The starting design is a 94-residue minibinder that rests on its target, a PPC domain-containing protein from Alphaproteobacteria, through an N-terminal loop and its first and third helices.

Target sequence: MQFKLLGEGAGQRIFVVILAPEEAVVATLTRFVQKRDLTAASVTAIGAFRRATLGFFDLERQDYHRIELDEQCEVLSLLGDCALGEEGSPILHLHVVLGMRNGEAKGGHLIEALVRPTLEVMIKENTSTMVRTYRPEFGIALIDPRK

Starting binder sequence: RPPALDQYFQILLQRAVYIIVAAAKRIGDFTPEAVREAAAPDIEALFREMRASESDRELFYRYYPADIAYGIEEAKEEVEEEAEEGGTGGRRRR

A model of the two together, with the target as the first chain:
């Protein structure tokens, strides 16, 4: 993993983060945002994976249905945010759209992925903290703008 | 209790990396095989604490080689930092 601070001002930092082949996306980016204490950020990326695990949250079951992709794919979209979890640490929430070999698109919540040959990540810090609060009616943590 | 479902795997992976870093530093051996062996009891305890299912464990181990590699590099950096801080003369980090 390599990164560069592209700009800083008004309490906001902008980073580009480049993930190398075989690096785990969620684990690497989570360590990055936690080391820098990014309490609110937007995240975007493009690149490619050689493997990904996606999730579809089934509201009826209150559980993720996992989708395993063990093949080369294009990262057409990676969008998400960084907010404080209930324990006070930065936590990422990332969704992807992947272009498959045949041109079909598959997408969902990003559980984890391995990069090949690169992932180009933009992380833009916000000026205010965002917090996720557990919602027992759904079994997941949602952004609470009142905090 | 286990973390919220949307955060569960992210938290599991982060705690595992901490265990890997600690294991590598404890044994002073940065070979992946040695670190994996040293970390194994604490990884198993983590699975019990977080109530990891068999499918969670399978998914975890699918990405585990990347976590080992990352944790080893992190451990090397921490050992290097600690050696510099422990030097005579109170020198600043590079």
């Amino acid at each position: 993993m390599q990164f560069k601070l592209l700009g800083e001002g008004a309490g906001q930092r902008i980073f580009v983060v480049i993930l190398a082949p075989e690096e785990a996306v969620v684990a690497t980016l989570t360590r990055f945002v936690q080391k820098r204490d990014l309490t609110a950020a937007s995240v975007t990326a493009i690149g490619a994976f050689r493997r990904a695990t996606l999730g579809f949250f089934d509201l009826e079951r209150q559980d993720y249905h996992r989708i395993e992709l063990d093949e080369q794919c294009e990262v057409l979209s990676l969008l998400g945010d960084c907010a404080l979890g209930e324990e006070g640490s930065p936590i990422l929430h990332l969704h992807v759209v992947l272009g498959m070999r045949n041109g079909e698109a598959k997408g969902g919540h990003l559980i984890e992925a391995l990069v090949r040959p690169t992932l180009e990540v933009m992380i833009k810090e916000n000026t205010s903290t965002m917090v996720r609060t557990y919602r027992p009616e759904f079994g997941i943590a949602l952004i609470d703008p009142r905090k | 209790r286990p973390p919220a479902l949307d955060q569960y795997f992210q938290i599991l992976l982060q705690r595992a990396v901490y265990i890997i870093v600690a294991a590598a530093k404890r044994i002073g051996d940065f070979t992946p095989e040695a670190v994996r062996e040293a970390a194994a009891p604490d990884i198993e305890a983590l699975f019990r604490e977080m109530r990891a299912s068999e499918s969670d464990r399978e998914l975890f181990y699918r990405y585990y080689p990347a976590d080992i590699a990352y944790g080893i590099e992190e451990a090397k950096e921490e050992v290097e930092e600690e050696a510099e801080e422990g030097g005579t003369g109170g020198r600043r980090r590079r």

The binder's loop lies along target Phe57, Tyr64 and the strand from Gly139 to Ala141. Helix 1 meets the target helix bearing Ala27, Thr30 and Arg31, while helix 3 crosses the strands around target Thr53, Arg66 and Glu112 and reaches target Lys35. All structures and binding effects here are computed estimates, which experiments would have to confirm. Each round alters the parent, the best design so far.

The first round makes p.Glu74Gln, which scores level with the parent. In helix 3, binder Glu74 forms salt bridges with target Arg31 and Lys35. Glutamine gives up the charge but hydrogen-bonds to the same residues, suggesting that a neutral polar partner can serve here. As with any tie, the parent stays.

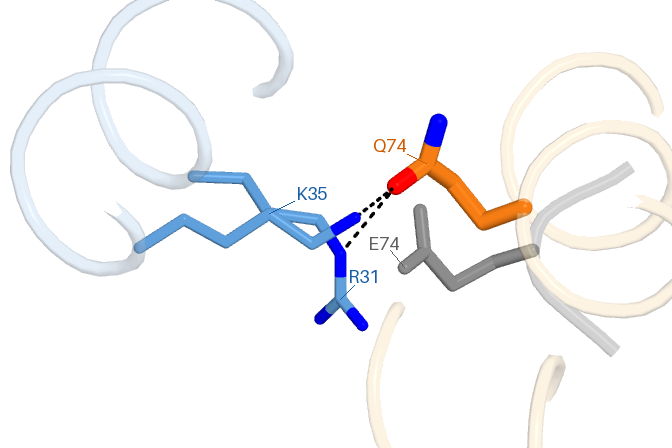
The change p.Glu74Gln, with the old side chain in gray, the new one in orange, and target Arg31 and Lys35 in blue. Each close-up shows one of several predicted models, with close polar atoms joined by dashes; the text follows the consensus of the predictions, so the two can differ.

In the loop, p.Asp6Tyr is computed to be unfavorable. Binder Asp6 lies against target Tyr64 and Ile140 and hydrogen-bonds to the backbone of target Ala141. Tyrosine keeps these partners and adds target His93, His109 and Arg132. However, binder Ala4 leaves target Tyr134, and binder Leu5 loses its backbone hydrogen bond to target Gly139. The large ring may win its new contacts by displacing the loop, and it is not retained.

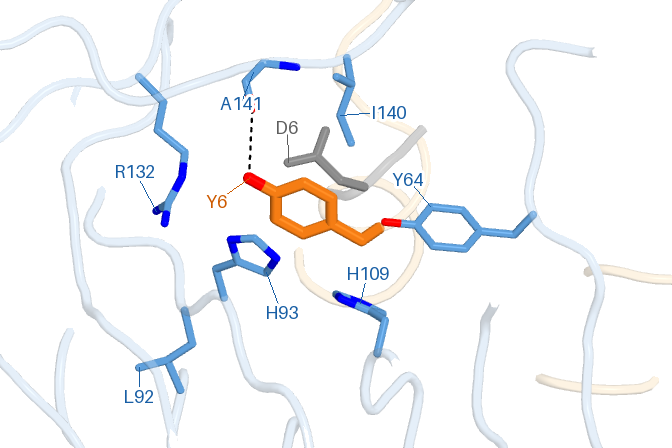
The change p.Asp6Tyr among target Tyr64, His93, His109, Arg132, Ile140 and Ala141.

The neighboring change p.Leu5Tyr is expected to make little difference. Leucine touches target Phe57, Tyr64 and Gly139; tyrosine keeps only Tyr64 of these and hydrogen-bonds to target Arg66. Binder Gln14 also gains a hydrogen bond to the backbone of target Arg31, so gains and losses plausibly cancel.

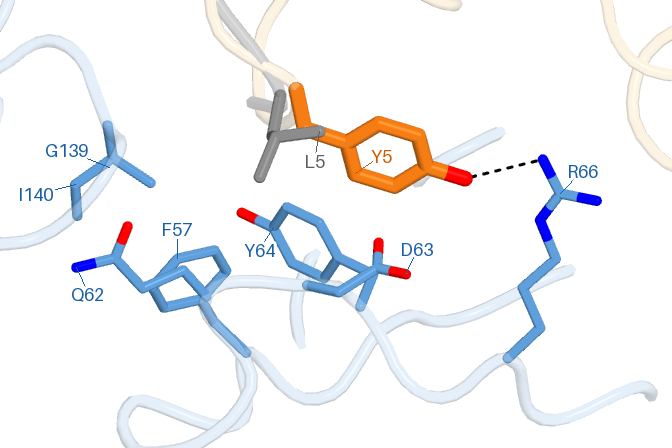
The change p.Leu5Tyr with target Phe57, Tyr64, Arg66 and Gly139.

Next comes p.Gln7Ile + p.Glu74Gln, which scores far below the parent. Isoleucine still touches target Ile91, as glutamine does, but binder Leu5 and Asp6 lose their hydrogen bonds to the backbone of target Gly139 and Ala141. Binder Gln74 now finds no lasting partner. Because p.Glu74Gln is neutral alone, suspicion falls on the β-branched isoleucine in the loop, or on the combination.

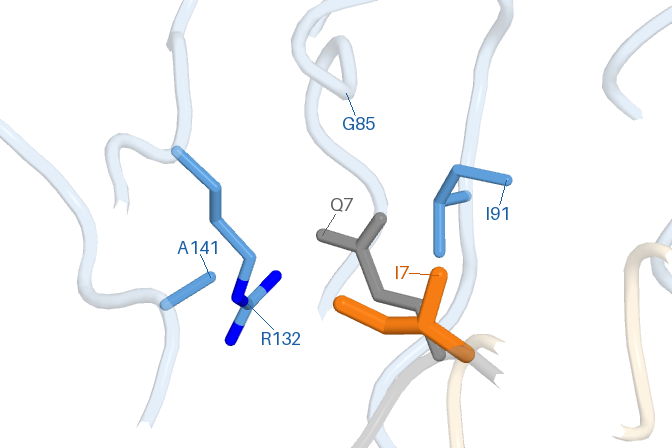
The change p.Gln7Ile near target Gly85, Ile91, Arg132 and Ala141.

The helix 1 pair p.Phe9Tyr + p.Val17Ala is computed to be neutral. Either ring at binder position 9 rests on target Ile111, and alanine at 17 still reaches target Arg31. Nearby contacts rearrange, with binder Ile11 meeting target Glu87 and binder Leu13 leaving target Glu112, to no net effect.

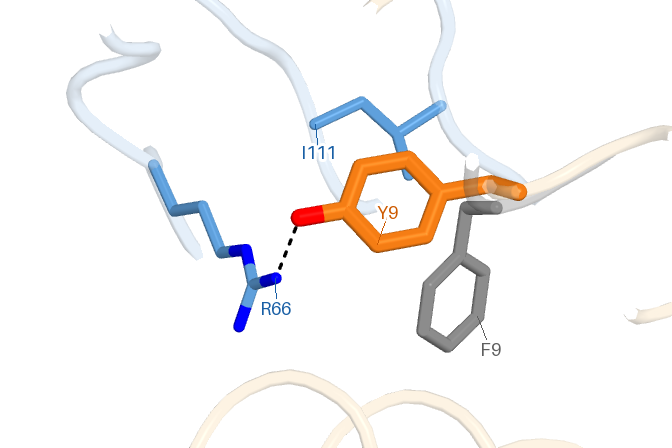
The change p.Phe9Tyr beside target Arg66 and Ile111.

With p.Gln7Asp, the design scores about the same as the parent. Aspartate preserves the loop's contact with target Ile91, and binder Ile11 picks up target Glu87. Position 7 thus appears to accept a shorter, charged side chain without disturbing the loop's hydrogen bonds.

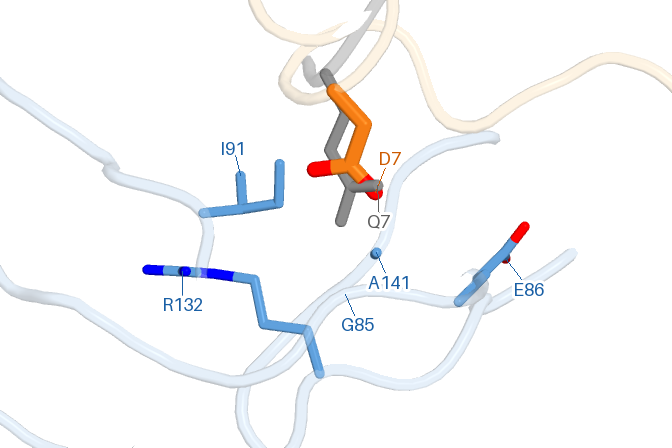
The change p.Gln7Asp with target Gly85, Glu86 and Ile91.

In helix 3, p.Tyr63Lys is expected to hurt severely. Binder Tyr63 nestles among target Arg51, Thr53, Glu112, Ala113 and Leu114, hydrogen-bonding to the Thr53 side chain and to the backbone of Thr53 and Glu112. The lysine variant cannot be placed reliably on the target, so its contacts are unknown. A flexible cation is presumably a poor substitute for a rigid ring tipped with a hydroxyl.

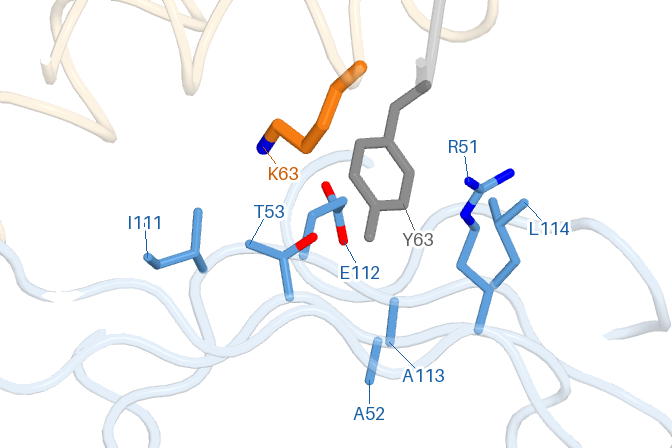
The change p.Tyr63Lys at the site formed by target Arg51, Thr53, Glu112, Ala113 and Leu114.

The following round combines p.Asp6Ile + p.Ser55Glu and scores below the parent. Binder Ile6 keeps target Tyr64 but loses Ile140 and the hydrogen bond to Ala141, while binder Leu5 loses target Phe57 and its bond to Gly139. In helix 3, binder Glu55 retains serine's backbone hydrogen bond to target Arg66 and also leans on that residue. The visible losses lie in the loop, though neither change is tested alone.

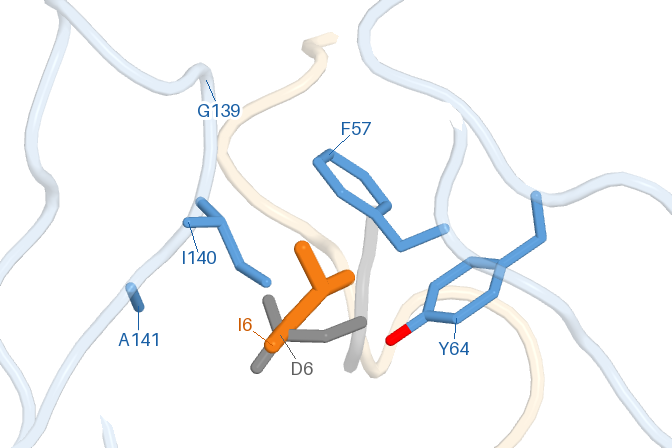
The change p.Asp6Ile against target Phe57, Tyr64, Gly139, Ile140 and Ala141.

Together, p.Asp67Ser + p.Glu74Arg are computed to be unfavorable. Binder Asp67, in helix 3, only grazes target Ala24 and Ala27, and serine makes no persistent contact. Arginine at 74 replaces the salt bridges with a positive charge beside target Arg31 and Lys35. Repulsion is the likely cost, consistent with the tolerance of neutral glutamine there, although a contribution from position 67 cannot be excluded.

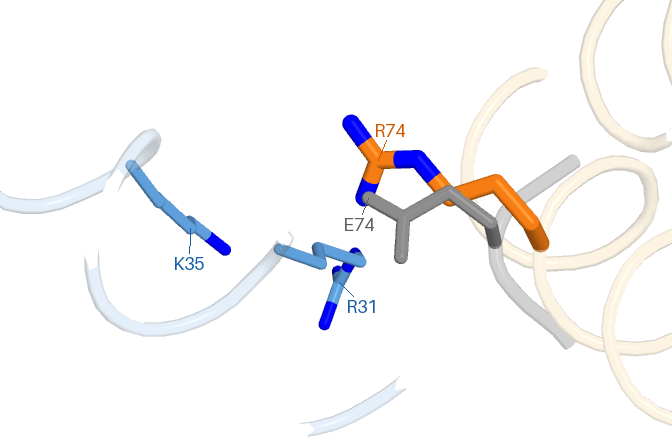
The change p.Glu74Arg facing target Arg31 and Lys35.

The single change p.Tyr63His scores far below the parent. Histidine touches target Glu112 and Leu114 but loses target Arg51, Thr53 and Ala113, along with all of tyrosine's hydrogen bonds. Aromatic character alone seems insufficient: taken with the lysine result, this suggests that the site rewards tyrosine's size and the reach of its hydroxyl.

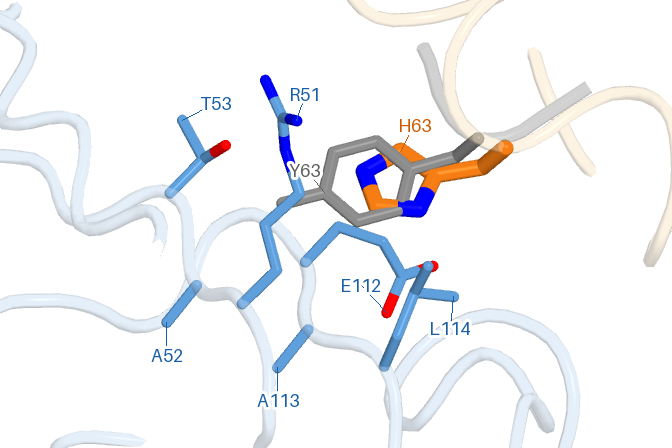
The change p.Tyr63His among target Arg51, Thr53, Glu112 and Leu114.

In helix 1, p.Gln10Leu + p.Gln14Tyr is computed to be strongly unfavorable. Binder Leu10 stays against target Val26, Thr30 and Ile91 but cannot make glutamine's hydrogen bonds to Thr30 and the Leu92 backbone. Binder Tyr14 trades a hydrogen bond to the backbone of target Ala27 for contacts with target Arg31 and Gln34, and the loop loses its hold on target Phe57 and Tyr134. The bulky ring may shift the binder, but this round cannot apportion the cost.

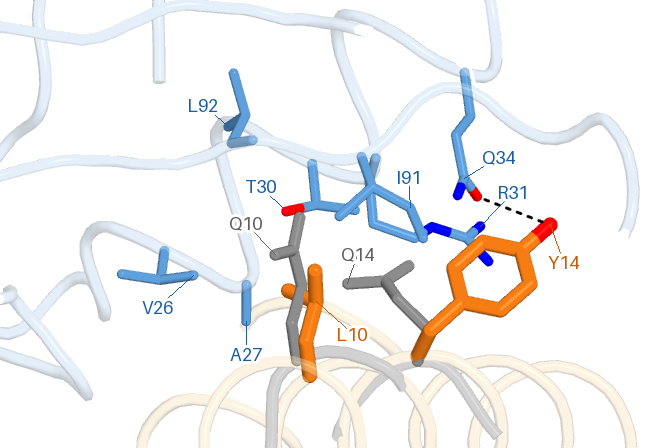
The changes p.Gln10Leu + p.Gln14Tyr with target Val26, Ala27, Thr30, Arg31, Gln34, Ile91 and Leu92.

Also in helix 1, p.Leu13Val scores above the parent and replaces it. Leucine touches target Ala27 and Glu112, whereas valine touches only Ala27. A smaller hydrophobic group may let the helix sit more comfortably, but no new contact explains the gain.

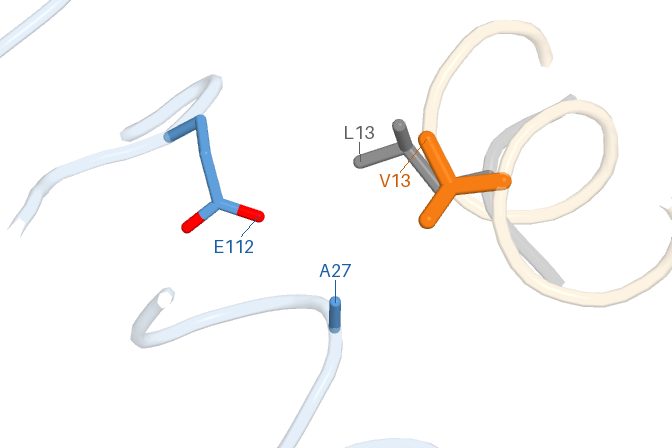
The change p.Leu13Val beside target Ala27 and Glu112.

On the parent carrying Val13, p.Arg1Ala + p.Arg15Ser is expected to hurt. In this parent, binder Arg1 in the loop pairs with target Glu86 and lies on target Tyr134, while binder Arg15 in helix 1 pairs with target Glu87. Neither replacement maintains a contact. Lost charge pairing with this acidic target loop is the probable cause, and both arginines stay.

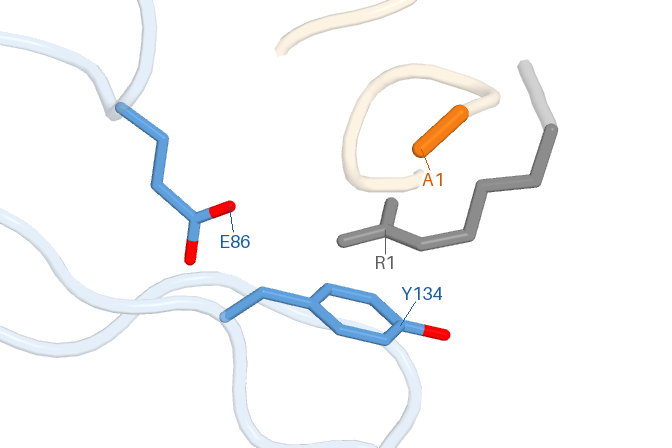
The change p.Arg1Ala with target Glu86 and Tyr134.

The next pair, p.Leu5Pro + p.Tyr18Asp, is computed to be favorable, and both changes join Val13 in the parent. Proline keeps target Phe57 and Tyr64 and adds Asp63, although the backbone hydrogen bond to target Gly139 disappears. In helix 1, binder Tyr18 has no regular partner, whereas Asp18 forms a salt bridge with target Arg31. Binder Gln14 also gains a hydrogen bond to that arginine, and binder Gln7 to the backbone of target Glu86. A stiffer loop and better charge matching are both plausible causes, and the round does not separate them.

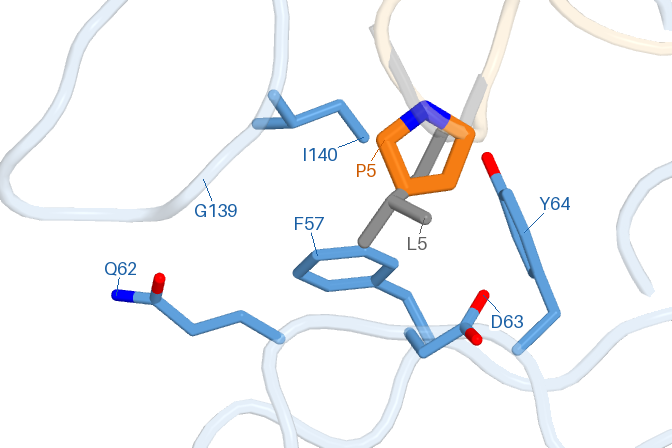
The change p.Leu5Pro against target Phe57, Asp63, Tyr64 and Gly139.

Against this parent, p.Val21Asp + p.Leu59His scores about even. Binder Val21, in helix 1, only brushes target Arg31, and aspartate forms no stable pair with it. In helix 3, histidine keeps leucine's contact with target Thr53 but loses Arg66. Binder Arg1 also releases target Glu86 and Tyr134, hinting that those contacts are dispensable here.

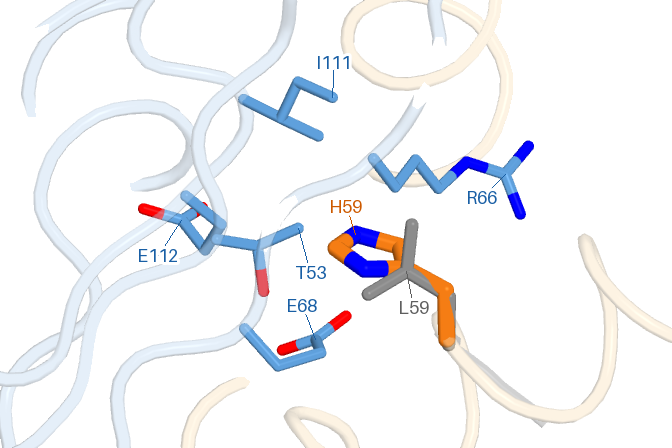
The change p.Leu59His near target Thr53, Arg66 and Glu68.

Little net effect is expected from p.Gln10Glu + p.Arg62Gln. Binder Glu10 reproduces glutamine's hydrogen bonds to target Thr30 and the Leu92 backbone. Binder Arg62, in helix 3, forms a salt bridge with target Glu68 but sits close to the like charge of target Arg51; glutamine hydrogen-bonds to both and to target Thr53. Removing an attraction and a repulsion together may leave the balance unchanged.

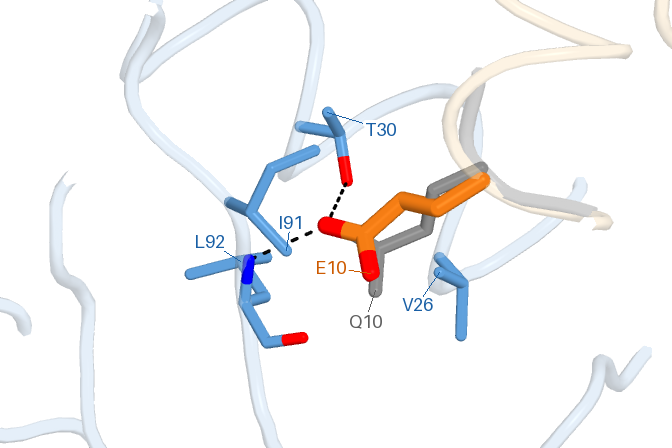
The change p.Gln10Glu among target Val26, Thr30, Ile91 and Leu92.

The change p.Gln10Ile is computed to be neutral, leaving the parent in place. Isoleucine fits against target Val26, Thr30 and Ile91 without glutamine's hydrogen bonds, and binder Val13 loses touch with target Ala27. Nonpolar packing apparently compensates, so the missing hydrogen bonds at position 10 are unlikely by themselves to explain the result of p.Gln10Leu + p.Gln14Tyr.

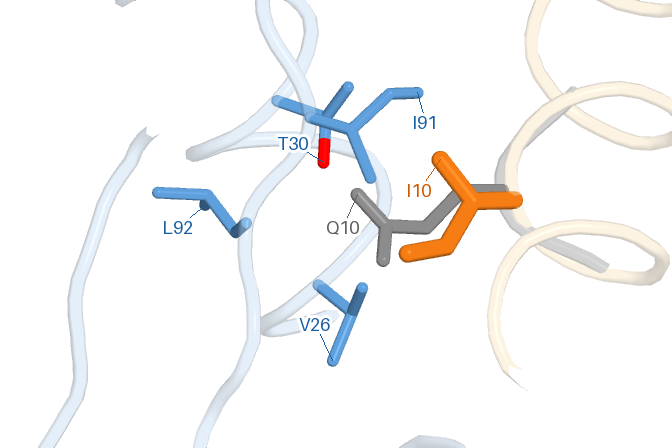
The change p.Gln10Ile with target Val26, Thr30, Ile91 and Leu92.

The best design of the series carries p.Leu5Pro + p.Leu13Val + p.Tyr18Asp. It scores far above the start, and its interface is predicted with confidence.

Final binder sequence: RPPAPDQYFQILVQRAVDIIVAAAKRIGDFTPEAVREAAAPDIEALFREMRASESDRELFYRYYPADIAYGIEEAKEEVEEEAEEGGTGGRRRR

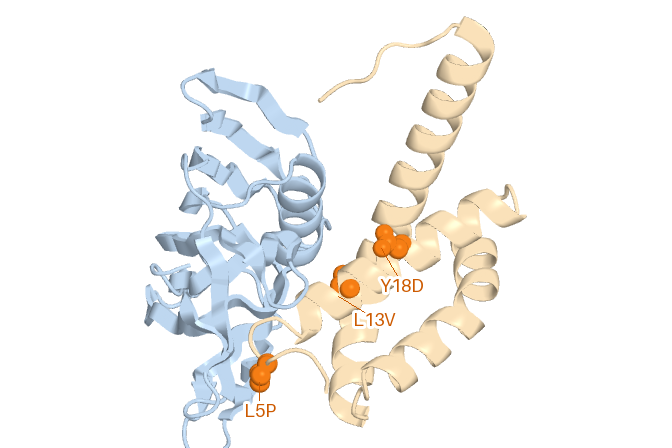
The whole final complex, with the target in pale blue, the binder in pale orange, and the side chains that differ from the start as orange spheres.

For this target, the predictions most clearly favor tyrosine at binder position 63, packed among the target's strands and hydrogen-bonded to Thr53 and Glu112; lysine and histidine are both very costly. They also favor matched charges. Target Arg31 and Lys35 suit an acid or neutral amide at binder position 74, with arginine best avoided, and Arg31 offers a salt bridge to binder Asp18. Binder Arg1 and Arg15 complement target Glu86 and Glu87, and removing them together is disfavored.

In the binder's loop, the predictions favor aspartate at 6, a polar residue at 7 and, in company with Asp18, proline at 5. Variants with tyrosine or isoleucine at 6, or isoleucine at 7, score lower, although the isoleucines appear only alongside other changes. In helix 1, valine is preferred to leucine at 13, glutamine is the safer choice at 14, and position 10 accepts glutamine, glutamate or isoleucine, while Leu10 with Tyr14 is a combination to avoid. Extra bulk that gains local contacts while unseating the loop is not expected to improve binding.